Engineer: How does an antibody grip a mostly helical surface where lysines and arginines sit among acidic and hydrophobic side chains? That is the problem posed by this adenosine deaminase domain-containing protein from Bacilli.

The target is: MFIMNQKRIKEEKINQLREGQTAFAETHELIRLIKRDILKYDLHVHCDETPSGCWFIPLHERISS

The starting antibody Fv is: VH: QITLKESGPTLVKPTQTLTLTCTVSGFSLTSYLVHWIRQPPGKALEWLGVIRMGGNKAYNAAFMSRLTITKDNSKNQVVLTMNNMDPVDTATYYCAREDRKIDGMDYWGQGTLVTVSS VL: DIQMTQSPSSLSASVGDRVTITCKASQDVFSVLAWYQQKPGKAPKLLIYDASSRATGVPDRFSGSGYGTDFTFTISSLQPEDIATYFCQQDFSTTYTFGQGTKLEIK

Analyst: Every structure and binding effect here is a prediction model's presumably reasonable guess, not a measurement. H: and L: mark the binder's heavy and light chains, each numbered sequentially, and target residues have no prefix. Each step builds on the current lead, the best design so far.

Engineer: L:V32, in CDR-L1, only grazes L33 and R36. Is it true that L:V32L would leave binding unaffected?

Analyst: No, predicted binding rises, and this becomes the current lead. Leucine rests against R36, and L:F30 gains contact with L33. The longer side chain probably closes a gap that valine leaves.

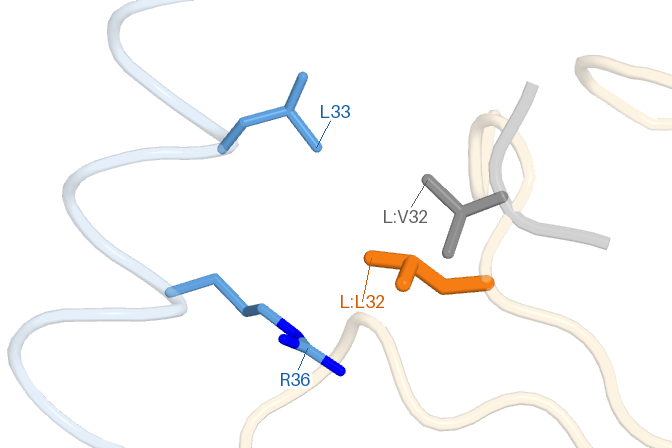
L:V32L, with the old side chain gray, the new one orange, and target residues L33 and R36 blue. Dashes in these pictures mark polar contacts in a single prediction; a bond that most other predictions lack is treated as absent in the text.

Engineer: In the same loop, L:F30 lies against E29, R32 and L33. Is L:F30K an upgrade or a downgrade?

Analyst: A predicted downgrade, so phenylalanine stays. The variant has no reliable placement to inspect, but lysine plausibly loses the ring's broad contact while bringing positive charge near R32.

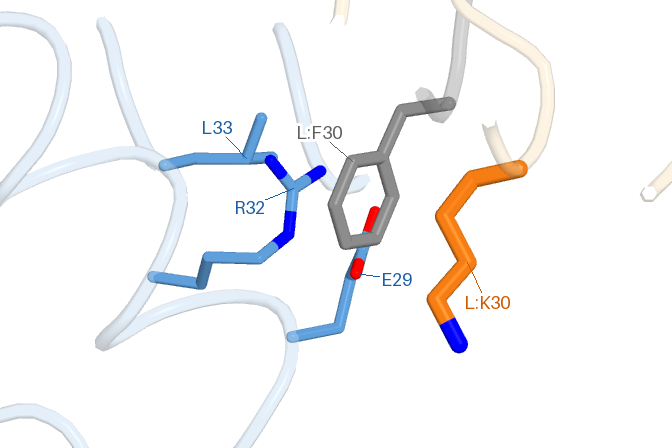
L:F30K with target residues E29, R32 and L33.

Engineer: H:D103, in CDR-H3, forms salt bridges with R36 and K40. Would H:D103Q bind any differently from the current lead?

Analyst: Yes, far more weakly in the prediction, and it is dropped. No dependable bound arrangement emerges. Glutamine can hydrogen-bond but is neutral, which suggests that these two basic residues need a charged partner.

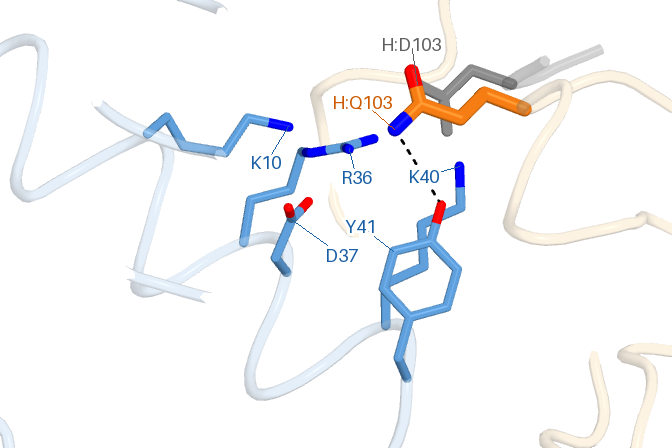
H:D103Q with target residues K10, R36, D37, K40 and Y41.

Engineer: L:D50, in CDR-L2, sits against K7 in a salt bridge. Does L:D50R weaken or strengthen binding?

Analyst: It sharply weakens predicted binding, so aspartate stays. The modelled complex is uncertain, but reversing the charge likely turns attraction to K7 into repulsion.

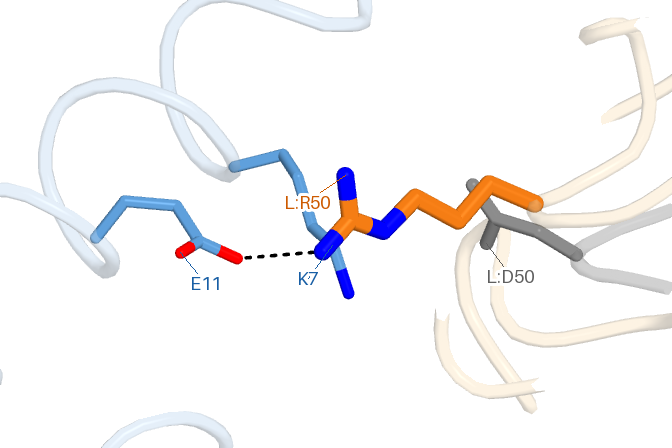
L:D50R with target residues K7 and E11.

Engineer: In CDR-H2, H:R52 touches L39 and K40, while H:G55 has no consistent partner. Would H:R52T with H:G55K leave binding unaffected?

Analyst: No, computed binding drops, and neither is kept. Threonine still touches L39 and K40, and the new lysine just brushes S65. H:R100 gains a salt bridge to E11, but L:F30 loses contact with L33 and L:F92 with R36. That lost packing may matter, though neither edit can be blamed alone.

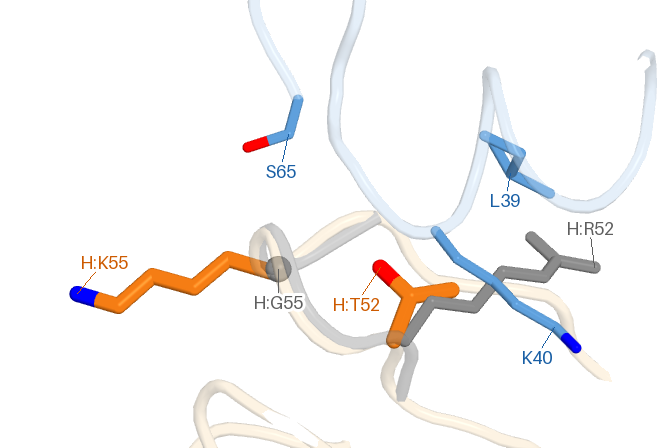
H:R52T and H:G55K with target residues L39, K40 and S65, the old binder overlaid on the new pose.

Engineer: L:L32 rests against R36. Is L:L32H an upgrade or a downgrade?

Analyst: Neither; the prediction is a sideways move, and leucine stays. Histidine keeps the contact and adds a hydrogen bond to R36. Across valine, leucine and histidine, reaching R36 seems to matter more than polarity.

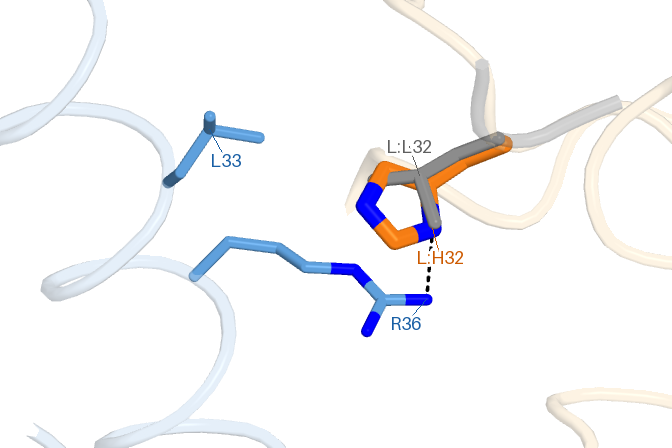
L:L32H with target residues L33 and R36.

Engineer: L:D28, in CDR-L1, sits near E29, another negative charge. Would L:D28K change binding?

Analyst: Yes, it is predicted to bind more weakly and is set aside. Removing a repulsion sounds helpful, and there is no trustworthy geometry to explain the loss. Perhaps the site's wider positive charge outweighs one acidic neighbour.

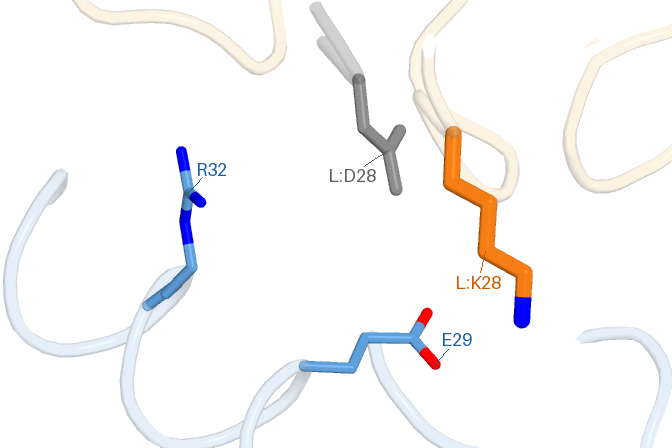
L:D28K with target residues E29 and R32.

Engineer: H:R52 still lies against L39 and K40. Does H:R52K weaken or strengthen binding?

Analyst: It strengthens predicted binding and joins the current lead. Lysine touches K40, hydrogen-bonds to the L39 backbone and forms a salt bridge with D42. H:N56 also gains a hydrogen bond to D42, and H:L33 meets Y41. With charge unchanged, the compact amine presumably fits where arginine's broad tip does not.

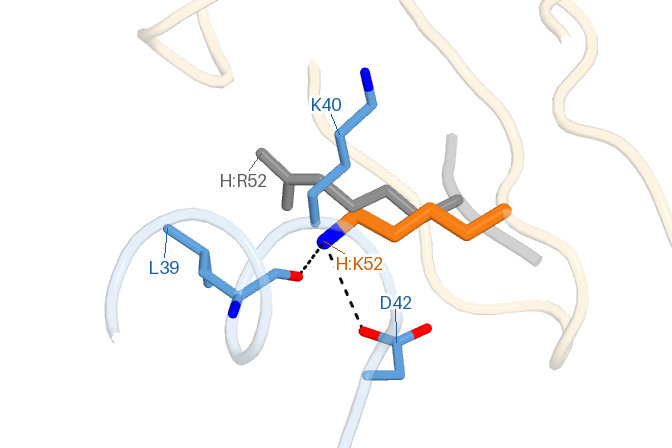
H:R52K with target residues L39, K40 and D42.

Engineer: H:M53, in CDR-H2, contacts Y41, and L:F92, in CDR-L3, lies against R32 and R36. Is it true that H:M53Y with L:F92E would leave binding unaffected?

Analyst: No, modelled binding falls, and both are discarded. Tyrosine keeps the Y41 contact, while glutamate makes a salt bridge to R32 and a backbone hydrogen bond to R36. Hydrogen bonds rearrange elsewhere, H:L33 leaves K40, and H:K52 loses its bridge to D42. The new charge pair may not repay those losses and the missing ring, but the edits' effects cannot be separated.

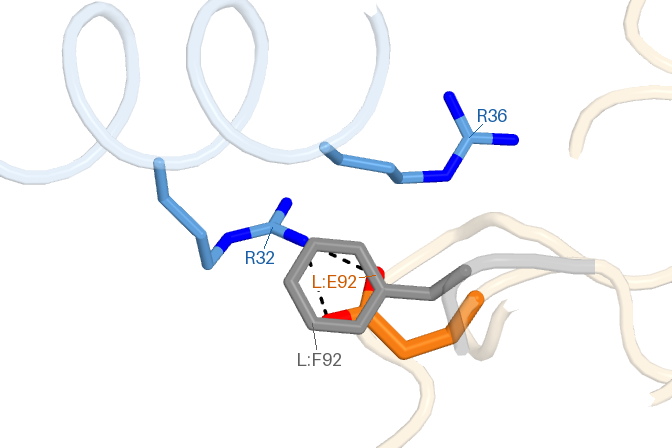
L:F92E with target residues R32 and R36.

Engineer: L:F30 covers E29, R32 and L33. Is L:F30Y an upgrade or a downgrade?

Analyst: A predicted upgrade, and it is carried forward. Tyrosine preserves those contacts and adds a hydrogen bond to R32. Taken with the lysine result, this suggests that the ring provides the fit and the hydroxyl builds on it.

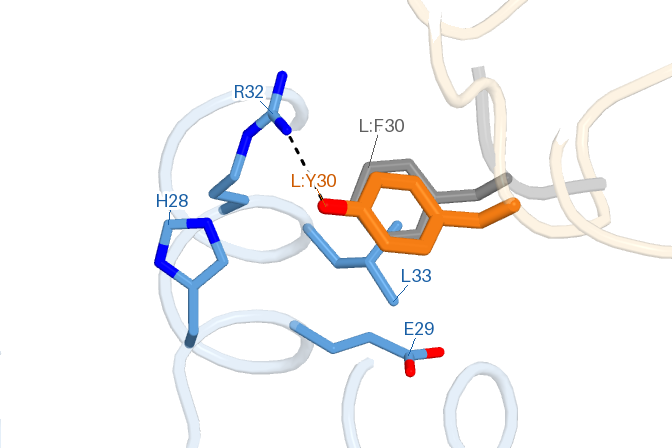
L:F30Y with target residues H28, E29, R32 and L33.

Engineer: H:E98, in CDR-H3, has a salt bridge to K40, and L:T94, in CDR-L3, touches L39. Would H:E98D with L:T94E bind any differently?

Analyst: Yes, more strongly by prediction, so both enter the current lead. Each position keeps its partner, and L:Y96 now presses against K40. A shorter acid might seat K40 better, or the extra negative charge might suit this basic surface. Neither edit earns the credit alone.

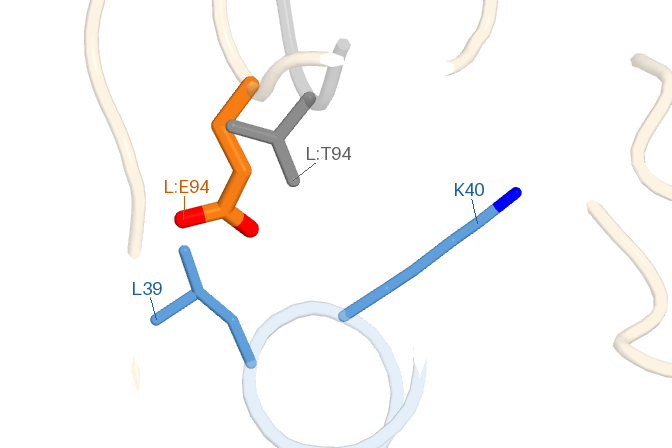
L:T94E with target residues L39 and K40.

Engineer: H:M105, in CDR-H3, makes no lasting contact with the target. Does H:M105Y weaken or strengthen binding?

Analyst: Neither; computed binding is steady, and methionine stays. Tyrosine finds no partner either. CDR-H2 loses the D42 salt bridge and a Y41 contact, but gains a K40 contact and a backbone hydrogen bond to D42, changes that may offset each other.

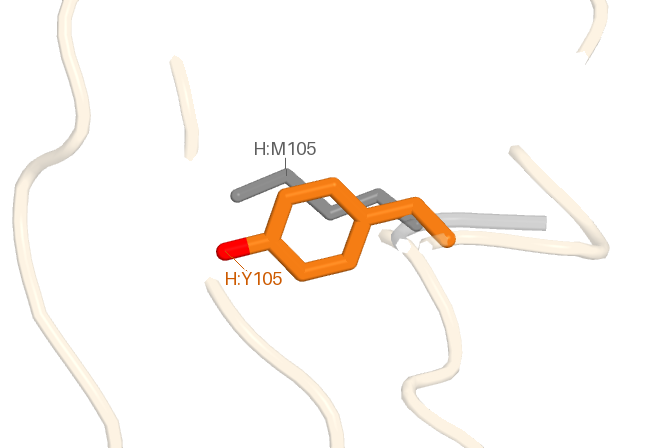
H:M105Y, with no target residue near enough to draw.

Engineer: H:K52 bonds to the L39 backbone and pairs with D42. Would H:K52L leave binding unaffected?

Analyst: No, predicted binding drops steeply, so lysine stays. The variant cannot be placed with confidence. Leucine can make neither polar interaction, and probably leaves D42 and the backbone carbonyl facing a greasy group.

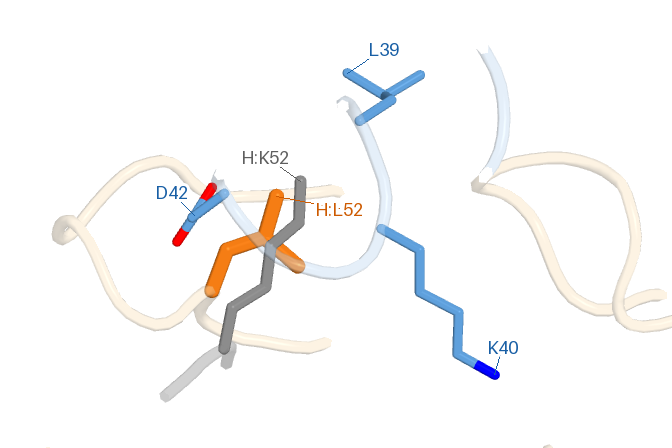
H:K52L overlaid on the earlier design's pose, with target residues L39, K40 and D42.

Engineer: H:D98 pairs with K40, and L:E94 touches L39. Is H:D98E with L:E94A an upgrade or a downgrade?

Analyst: A downgrade in the prediction, so the current lead stands. Glutamate still bridges to K40, but alanine loses hold of L39, and H:K52 shifts its packing from D42 to K40. Losing the L39 contact or the negative charge could matter, as could the longer acid, since both positions again change together.

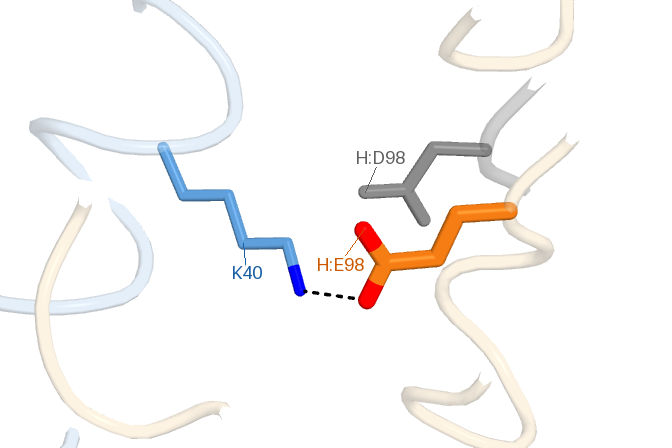
H:D98E with target residue K40.

Engineer: H:R100, in CDR-H3, touches Y41 and the like-charged R18, and has a backbone hydrogen bond with Y41. Would H:R100K bind any differently?

Analyst: No, essentially the same binding is expected, and arginine stays. Lysine retains both Y41 interactions and remains near R18's charge, so arginine's particular tip appears dispensable.

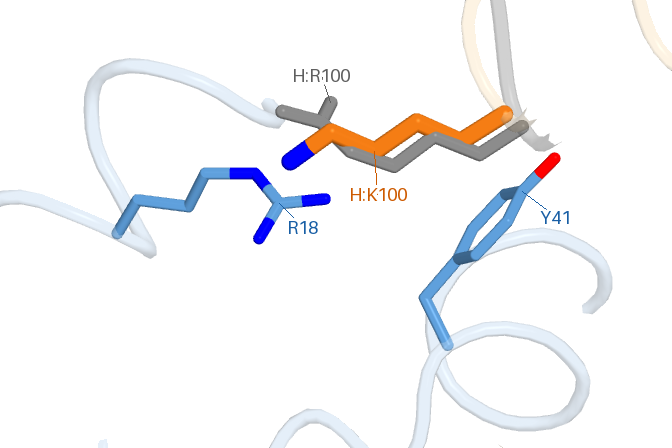
H:R100K with target residues R18 and Y41.

Engineer: Which design comes out best overall?

Analyst: The one carrying L:V32L, H:R52K, L:F30Y, H:E98D and L:T94E. It is predicted to bind far better than the start, with moderate confidence in its interface.

Its sequence is: VH: QITLKESGPTLVKPTQTLTLTCTVSGFSLTSYLVHWIRQPPGKALEWLGVIKMGGNKAYNAAFMSRLTITKDNSKNQVVLTMNNMDPVDTATYYCARDDRKIDGMDYWGQGTLVTVSS VL: DIQMTQSPSSLSASVGDRVTITCKASQDVYSLLAWYQQKPGKAPKLLIYDASSRATGVPDRFSGSGYGTDFTFTISSLQPEDIATYFCQQDFSETYTFGQGTKLEIK

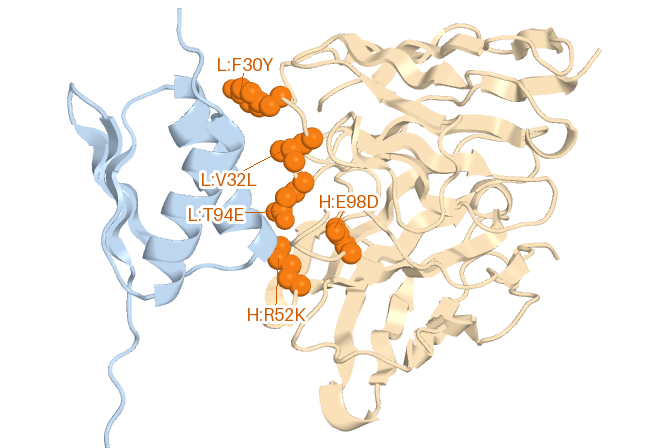
The final complex, with the target pale blue, the binder pale orange and side chains that differ from the start as orange spheres.

Engineer: What does this target want from a binder?

Analyst: The predictions favor acids facing its basic residues: H:D103 and L:D91 at R36 and K40, H:D98 at K40, and L:D50 at K7. The acidic D42 is best served by lysine at H:52, supported by H:N56.

Around those charges, they favor an aromatic ring at L:30, preferably tyrosine, and a side chain at L:32 long enough to reach R36. H:L33, H:M53 and H:R100 surround Y41, with lysine also acceptable at H:100. Phenylalanine at L:92 and the combination of H:D98 with L:E94 look preferable too, though that evidence comes from paired edits.

They argue against neutralizing H:D103, putting leucine at H:52, or adding positive charge at L:28, L:30 or L:50. An extra hydrogen bond or salt bridge does not guarantee a predicted gain, so weigh each against the packing and charge pairs it might displace.